# Mutating a minibinder against the aromatic face of CspA

A tryptophan lies exposed on the strands of the bacterial cold shock-like protein CspA, beside a tyrosine and two phenylalanines, with lysines around the rim. This patch was the site for a 91-residue minibinder. Every structure here was computed, and every statement about binding comes from a prediction of the interface rather than a measurement.

Target sequence: MQTETGIVKWFNNEKGYGFIKPESGGKDLFAHHTDIMGTGFKTLEENQRVSYVAAEGQKGPQAKSIQVI

Starting binder: SSEEEEEDEKFVRHLVENLREGNVPAALLGVRMFIEDDGEALAKAKAFKKLVRLLKKIKKSEIKKALGEENYKKLMELIEEYGGEAEEEED

The predicted pose of the binder on its target:
Amino acid sequence: MQTETGIVKWFNNEKGYGFIKPESGGKDLFAHHTDIMGTGFKTLEENQRVSYVAAEGQKGPQAKSIQVI
Amino acid sequence: SSEEEEEDEKFVRHLVENLREGNVPAALLGVRMFIEDDGEALAKAKAFKKLVRLLKKIKKSEIKKALGEENYKKLMELIEEYGGEAEEEED
């Protein structure tokens, strides 16, 4: 799998979802706390740089396997 | 919650921004998640009327596919109750 990098545009820590802006210049990807690697309830902060795997499916474009770098 | 209301407002504004930029699938996924979490909070956001105006430009079948039948019905009810006058504020 190819990983990509992006910047957390916004993430709501209470609800556990937000958006990532790809550094490649593509459209924003949806981010869900269950897709953040690690254990427990994960959060992201605005402007954090992350790696992820871009996925498309019936749920739309999402970032999977998200790691803060 | 006033902190929660501020975050809800930011989220709805991001949905509007994504729709304006043509990122319809990501925006619709966000709408679905918000409705499943608290659809009343979505509808009470100040930017909800702008969101409704943009959603009206999208085919209803696309919205229904993204949200599913139950969430689509909830969205339509919220639009009828909270979004019906959004067009008057464009002037």
């Amino acid at each position: 799998m190819q990983t990509e990098t992006g910047i957390v545009k916004w993430f709501n820590n209470e609800k556990g979802y937000g958006f990532i802006k790809p550094e490649s210049g593509g459209k924003d990807l949806f981010a869900h706390h269950t897709d953040i690697m690690g254990t427990g309830f994960k959060t992201l902060e605005e402007n954090q740089r992350v790696s992820y795997v871009a996925a498309e499916g019936q749920k739309g474009p999402q970032a999977k396997s998200i790691q803060v770098i | 919650s006033s902190e929660e209301e501020e975050e809800d407002e930011k989220f709805v504004r991001h949905l509007v921004e994504n729709l304006r930029e043509g990122n319809v699938p990501a925006a619709l996924l966000g709408v679905r998640m918000f409705i499943e979490d608290d659809g009343e909070a979505l509808a009470k956001a100040k930017a909800f009327k702008k969101l409704v105006r943009l959603l009206k430009k999208i085919k209803k079948s696309e919205i229904k596919k993204a949200l599913g039948e139950e969430n689509y019905k909830k969205l339509m009810e919220l639009i009828e109750e909270y979004g019906g006058e959004a067009e008057e504020e464009e002037d």

In the starting model, the binder's first helix lay across target Trp10 and Phe19, its second helix covered Phe30, and both reached Tyr17 and Lys15. The connecting loop met target Lys27 and Asp28. Each mutant was made from the best design so far and compared with it.

## 1. Asn18 to Ala, Asp37 to Asn

Binder Asn18, on the first helix, only grazed target Lys9, Phe19 and Asp28, while Asp37, on the second, formed a salt bridge with target Lys15. Computed binding went down, and the mutant was dropped. It had no reliable pose. Neutralizing the partner of Lys15 was a plausible cost, though neither mutation was tested alone.

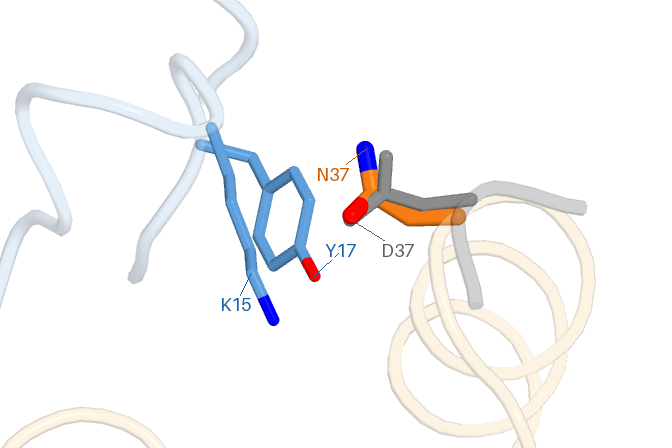
Asp37 to Asn near target Lys15 and Tyr17, with the old side chain gray, the new one orange and target residues blue. These views use one predicted model apiece and draw its polar contacts as dashes; some don't hold up in repeat predictions, and the text doesn't count them.

## 2. Glu7 to Ala, Glu17 to Arg, Gly22 to Met

On the first helix, Glu7 hydrogen-bonded to target Trp10 and Glu17 paired with target Lys9. In the loop, the Gly22 backbone hydrogen-bonded to target Lys27. Computed binding fell, so the starting design stayed. The mutant could not be placed with confidence. Alanine's side chain cannot hydrogen-bond, arginine may have repelled Lys9, and methionine may have strained the loop.

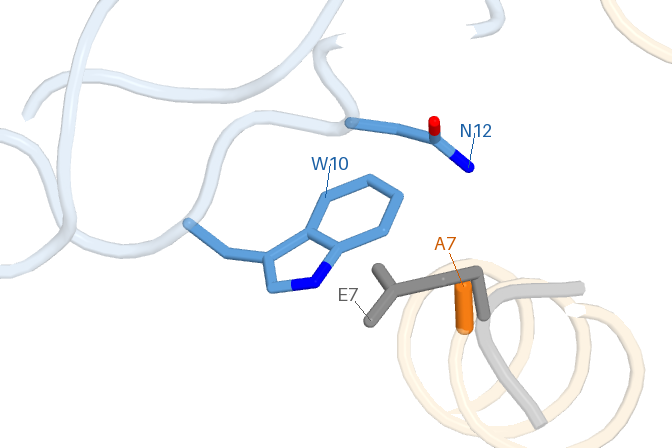
Glu7 to Ala beside target Trp10 and Asn12.

## 3. Glu7 to Tyr, Gly22 to Tyr

Tyrosines replaced the binder's hydrogen-bond partners of target Trp10 and Lys27. With the pair, computed binding went down, and neither was kept. The pose was uncertain. This mutant and the previous one both removed Glu7 and Gly22, so they could not show which position mattered.

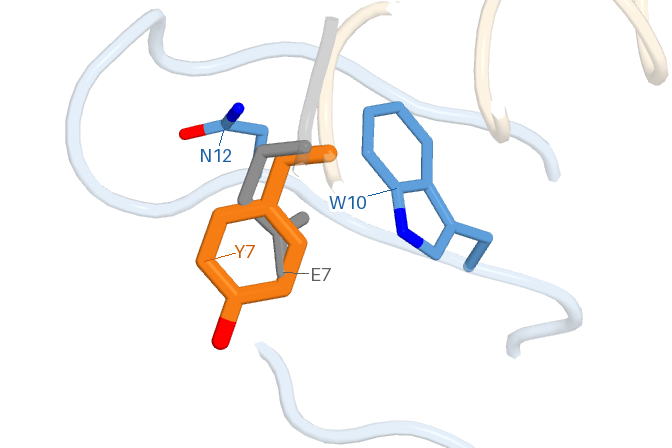
Glu7 to Tyr beside target Trp10 and Asn12.

## 4. Gly30 to Ser

Binder Gly30, in the second helix, lightly touched target Phe30. This single mutation lowered computed binding, and glycine stayed. No dependable pose emerged, but the helix may have lain too close to the aromatic patch to admit even a small polar side chain.

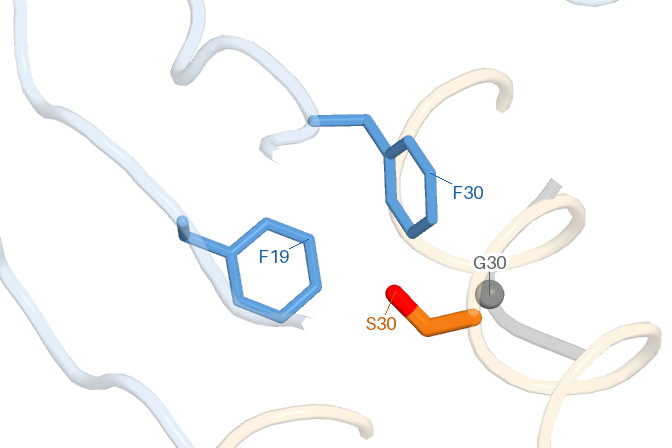
Gly30 to Ser near target Phe19 and Phe30.

## 5. Leu15 to Phe, Glu21 to Tyr

In the first helix, Leu15 rested on target Phe19, and Glu21 sat near the like charge of target Asp28. Computed binding went down sharply, and the mutant was discarded. Its placement was unresolved. Removing a repulsion would ordinarily help, so crowding by the larger Phe15 was a reasonable suspect, although the new tyrosine could also have been responsible.

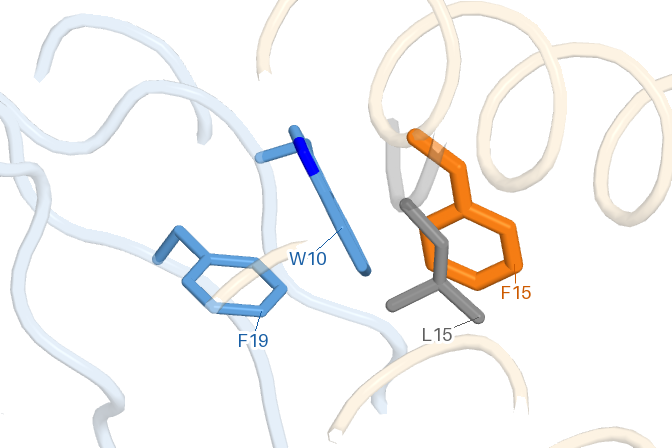
Leu15 to Phe near target Trp10 and Phe19.

## 6. His14 to Leu, Met33 to Ala

His14, on the first helix, lay against target Lys9, Trp10 and Phe19, and Met33, on the second, against target Tyr17 and Phe30. Computed binding went up, making this the best design so far.

Both new residues kept those partners. Binder Glu7 gained packing against Trp10 and Asp37 against Lys15, while Glu21 no longer sat near Asp28 and Phe34 left Lys15. Leucine probably suited the aromatic surface better than polar histidine, and alanine may have let the helix settle closer. The credit belonged to the pair.

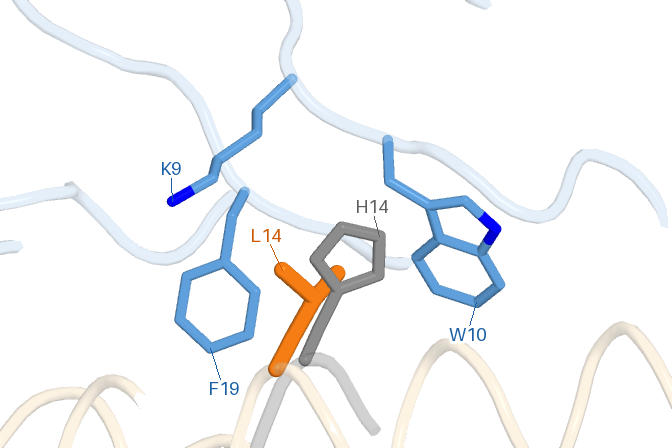
His14 to Leu among target Lys9, Trp10 and Phe19.

## 7. Asn18 to Arg

Binder Asn18 now leaned on target Phe19. Arginine sent computed binding down and was not kept. It retained that contact and formed a salt bridge with target Asp28, but also approached the positive Lys9. Binder Leu14 lost Lys9 and Phe19, Glu7 lost its packing on Trp10, and Glu21 again neared Asp28. Repulsion and looser packing apparently outweighed the new bridge.

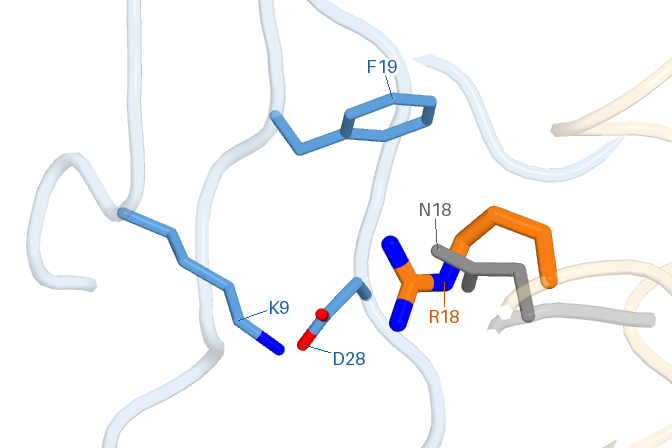
Asn18 to Arg among target Lys9, Phe19 and Asp28.

## 8. Leu15 to Ile, Leu29 to Gln

Binder Leu15 touched target Phe19, and Leu29, on the second helix, touched target Phe30 and Gln62. Computed binding rose, and both mutations were carried forward. Ile15 stayed on Phe19, while Gln29 kept Phe30 and traded Gln62 for a hydrogen bond to the backbone of target Pro61. Either that bond or the shape of isoleucine could have supplied the gain.

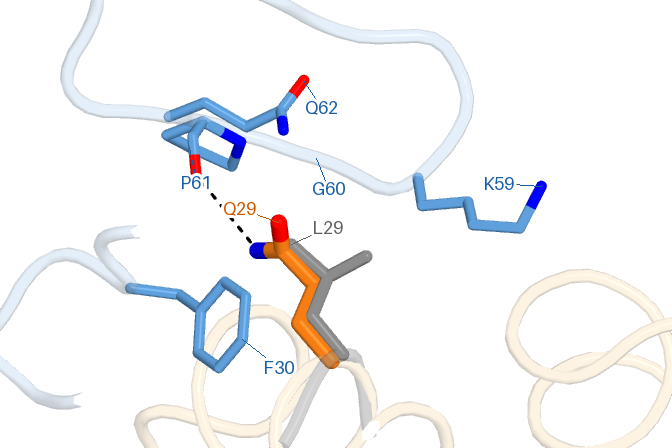
Leu29 to Gln beside target Phe30 and the stretch from Lys59 to Gln62.

## 9. Ala26 to Arg, Asp37 to Trp

On the second helix, Ala26 skimmed target Phe19, Asp28 and Phe30, and Asp37 lay against target Lys15 in a salt bridge. There was a large drop in computed binding, and the mutant was set aside. No trustworthy pose was found. Arginine probably lacked room, and tryptophan could not replace the lost charge pair.

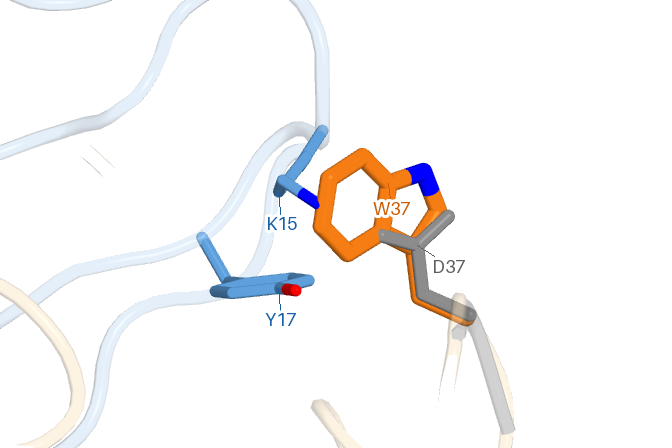
Asp37 to Trp, laid onto the earlier design's pose, near target Lys15 and Tyr17.

## 10. Asn18 to Arg on a different background

In the best design so far, binder Asn18 touched target Asp28 and hydrogen-bonded to it. Computed binding went down again, so asparagine remained. Arg18 bridged to Asp28 and touched Phe19, but sat near target Lys9. Binder Glu17 lost its salt bridge to that lysine, Leu14 lost contact with it, and Ile15 left Phe19. As before, the new bridge seemed to cost more than it supplied.

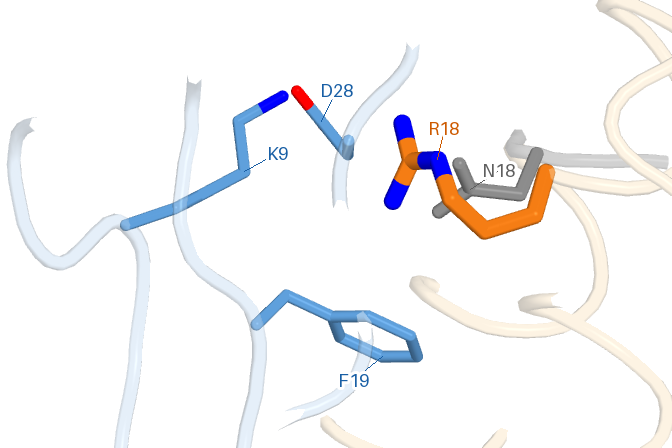
Asn18 to Arg with target Lys9, Phe19 and Asp28.

## 11. Phe11 to Met, Asn18 to Arg

Phe11, on the first helix, nestled among target Trp10, Tyr17 and Phe19, while Asn18 engaged target Asp28. Computed binding fell steeply, and the pair was rejected. Met11 kept the same aromatic partners. Arg18 again sat between Asp28 and Lys9, with the same neighboring losses as in mutant 10. The contacts did not explain why this drop was larger.

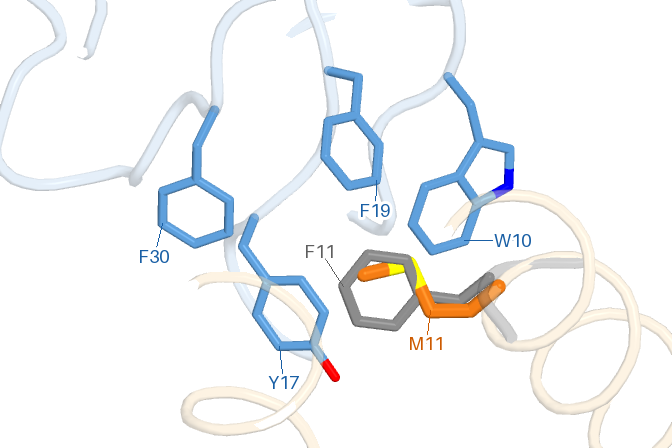
Phe11 to Met among target Trp10, Tyr17, Phe19 and Phe30.

## 12. Pro25 to Arg

Pro25, early in the second helix, rested against target Pro61. Computed binding went down, and proline was retained. Arg25 formed a salt bridge with target Glu56, hydrogen-bonded to the backbones of Gly57 and Gln58, and lay along Lys59 and Gly60. These contacts from a flexible side chain may have been worth less than the compact fit on Pro61 and proline's help in starting a helix.

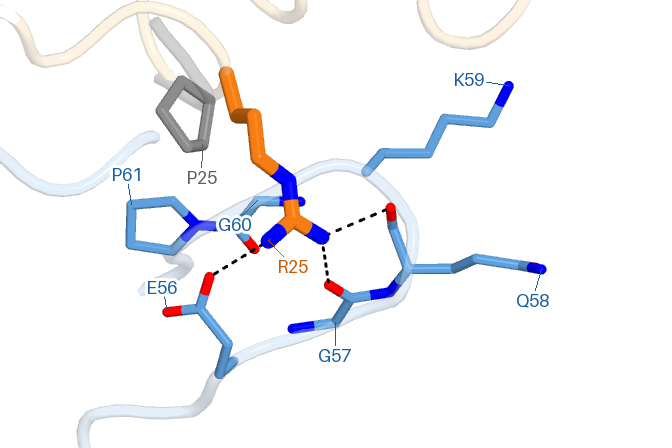
Pro25 to Arg along the target from Glu56 to Pro61.

## 13. Gln29 to Leu, Lys59 to Pro

Binder Gln29 touched target Phe30 and hydrogen-bonded to the Pro61 backbone. The binder's own Lys59, in a loop, had no consistent target contact. Computed binding was essentially unchanged, and the best design so far stood. Leu29 kept Phe30, and binder Ala26 gained contact with Pro61. The hydrogen bond therefore looked dispensable, unless the proline had masked its loss.

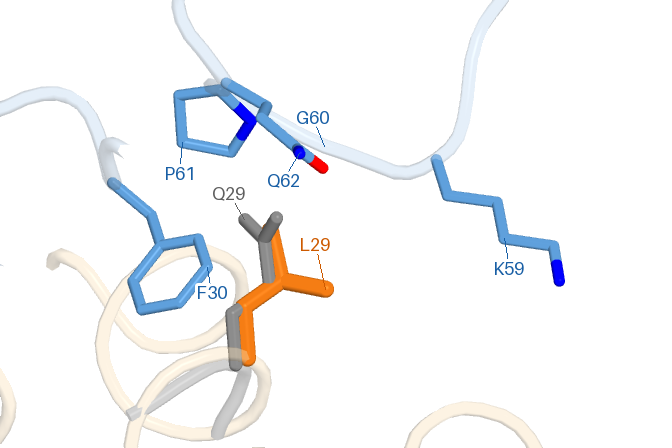
Gln29 to Leu beside target Phe30 and the stretch from Lys59 to Gln62.

## 14. Phe11 to Met, Ala26 to Phe, Asp37 to Glu

Binder Phe11 met target Trp10, Tyr17 and Phe19, Ala26 brushed Phe19, Asp28 and Phe30, and Asp37 paired with Lys15. Computed binding went far down, and none of the mutations was kept. The mutant had no convincing pose. Since glutamate preserved the charge, bulk at position 26 was a likely cause, echoing mutant 9, though both mutants also altered Asp37.

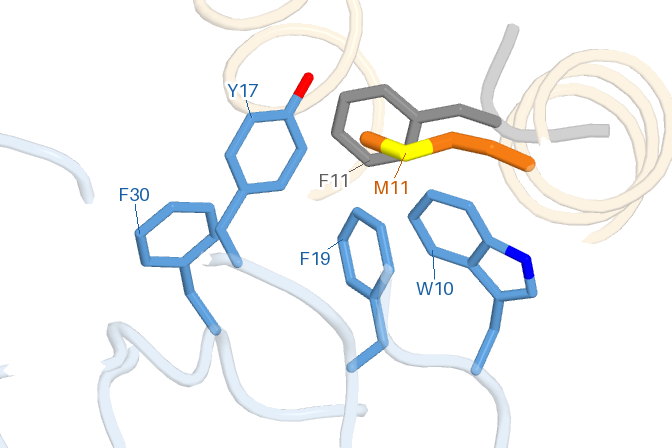
Phe11 to Met with target Trp10, Tyr17, Phe19 and Phe30.

## 15. Glu7 to Leu, Leu14 to Lys, Pro25 to Thr

Binder Glu7 touched and hydrogen-bonded to target Trp10, Leu14 covered Lys9, Trp10 and Phe19, and Pro25 met Pro61. The mutant lost a great deal of computed binding and was dropped.

Leu7 left Trp10 for target Glu14, while Lys14 still touched Trp10 and Phe19, and Thr25 kept Pro61. Binder Glu21 and Asn23 gained polar contacts, but Glu21 also neared Asp28, and packing was lost from Ile15 to Phe19 and from Asp37 to Lys15. Putting a charge on the aromatic patch and loosening the hold on Trp10 were plausible costs.

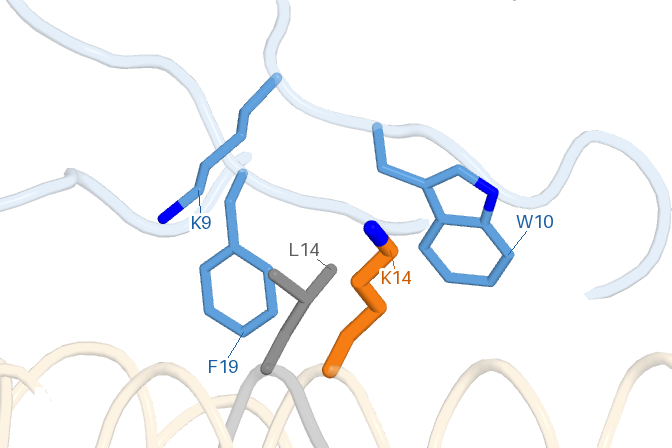
Leu14 to Lys among target Lys9, Trp10 and Phe19.

## 16. Glu7 to Gln, Phe11 to Met, Gln29 to Leu

Binder Glu7 hydrogen-bonded to target Trp10, Phe11 sat among Trp10, Tyr17 and Phe19, and Gln29 engaged Phe30 and the Pro61 backbone. Computed binding went up, and this became the best design so far.

Gln7 and Met11 kept their predecessors' contacts, and Leu29 spread across target Phe30, Pro61 and Gln62. Binder Arg32 no longer lay near the like charge of target Lys59. Better packing and less repulsion may have helped, but no mutation was isolated. Met11 had also appeared in two large drops, which now seemed to depend on the mutations accompanying it.

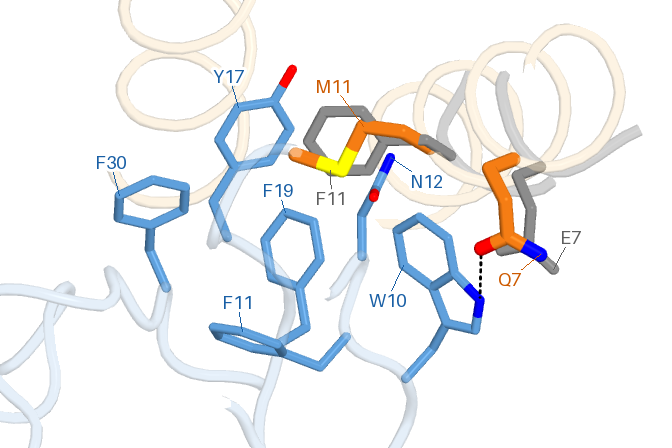
Phe11 to Met and Glu7 to Gln near target Trp10, Asn12, Tyr17, Phe19 and Phe30.

## 17. Phe34 to Met

Phe34, on the second helix, made only glancing contact with target Lys15 and Tyr17. Methionine raised computed binding and was carried forward. Met34 settled against Tyr17, probably because its flexible chain could reach a surface that the rigid ring could not.

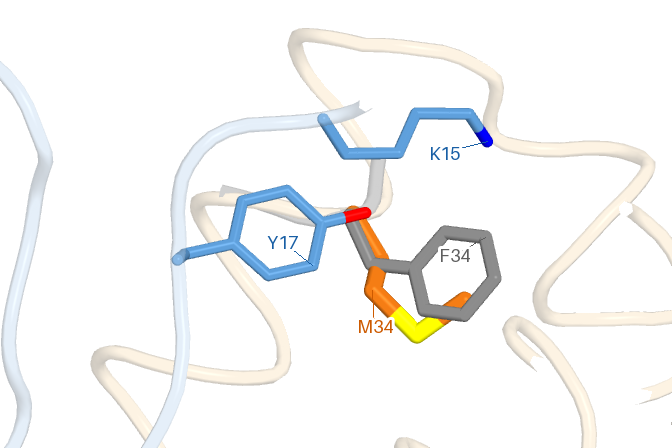
Phe34 to Met near target Lys15 and Tyr17.

## 18. Gln7 to Tyr, Asn23 to Glu, Met34 to Ala

Binder Gln7 hydrogen-bonded to target Trp10, and Met34 touched Tyr17. In the loop, Asn23 lay against target Lys27 and hydrogen-bonded to the Asp28 backbone. Computed binding dropped heavily, and the mutant was discarded. With no reliable pose, the cause stayed uncertain. Glutamate may have repelled Asp28, alanine probably fell short of Tyr17, and tyrosine may have fitted poorly beside Trp10.

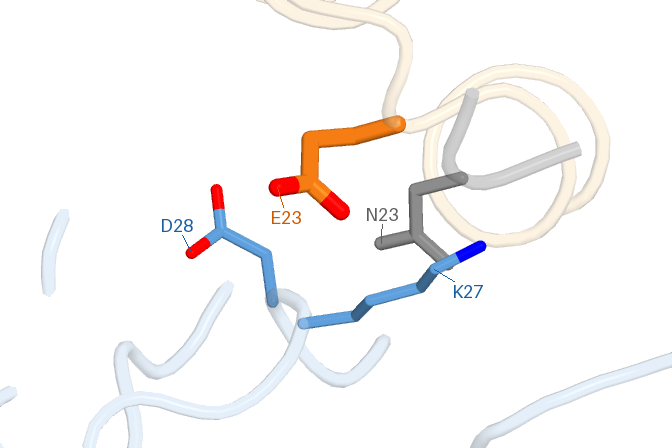
Asn23 to Glu beside target Lys27 and Asp28.

## 19. Glu4 to Asp, Asn18 to His

On the first helix, Glu4 lay against target Lys15 in a salt bridge, while Asn18 now only grazed target Phe19 and Asp28. Computed binding went down, and neither mutation was kept. The shorter Asp4 made no lasting contact, whereas His18 touched Phe19 and Asp28 and hydrogen-bonded to the latter. The lost bridge may have outweighed these gains, or histidine may itself have been unfavorable.

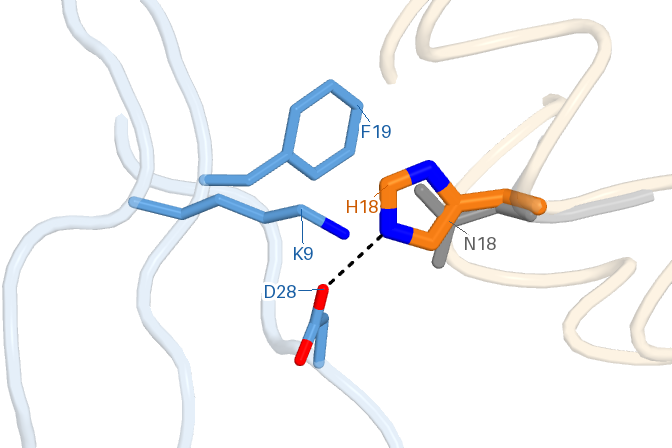
Asn18 to His among target Lys9, Phe19 and Asp28.

## The resulting design

Mutant 17 was the best overall, with computed binding far above that of the start. It carried Gln7, Met11, Leu14, Ile15, Ala33 and Met34, and position 29 had returned to leucine.

Final binder: SSEEEEQDEKMVRLIVENLREGNVPAALLGVRAMIEDDGEALAKAKAFKKLVRLLKKIKKSEIKKALGEENYKKLMELIEEYGGEAEEEED

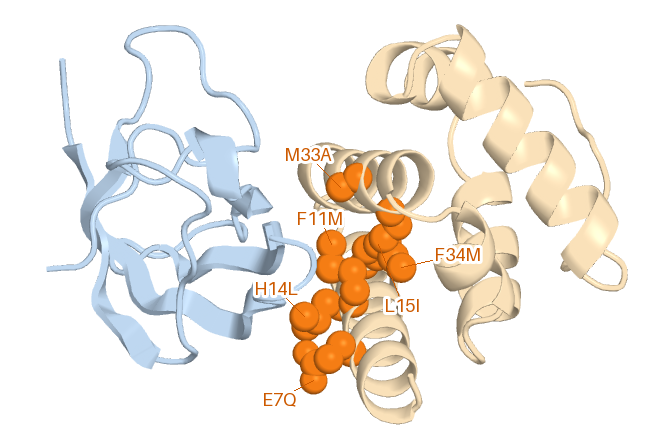
The whole final complex, with the target pale blue, the binder pale orange and side chains that differ from the start as orange spheres.

## What this target wants from a binder

The predictions favored a nonpolar, nonaromatic cover for the target's rings: binder Met11 and Leu14 over Trp10 and Phe19, Ala33 and Met34 at Tyr17, Leu29 on Phe30, and Pro25 against Pro61. Among the retained mutations, only Met34 was tested alone.

At the rim, they favored acidic partners for the target's lysines, with binder Glu4, Asp8 and Asp37 around Lys15 and Glu17 at Lys9. Hydrogen bonds from binder Gln7 to Trp10 and from Asn23 to the Asp28 backbone added polar anchors.

They disfavored serine in place of binder Gly30 and arginine at positions 18 or 25, even though those arginines made new salt bridges. Mutants with bulk at positions 22 or 26, a charge at 14, or a replacement for Asp37 also lost computed binding, though always alongside other mutations. Overall, the predictions favored a close fit on the aromatic patch over extra polar contacts that disturbed the existing packing.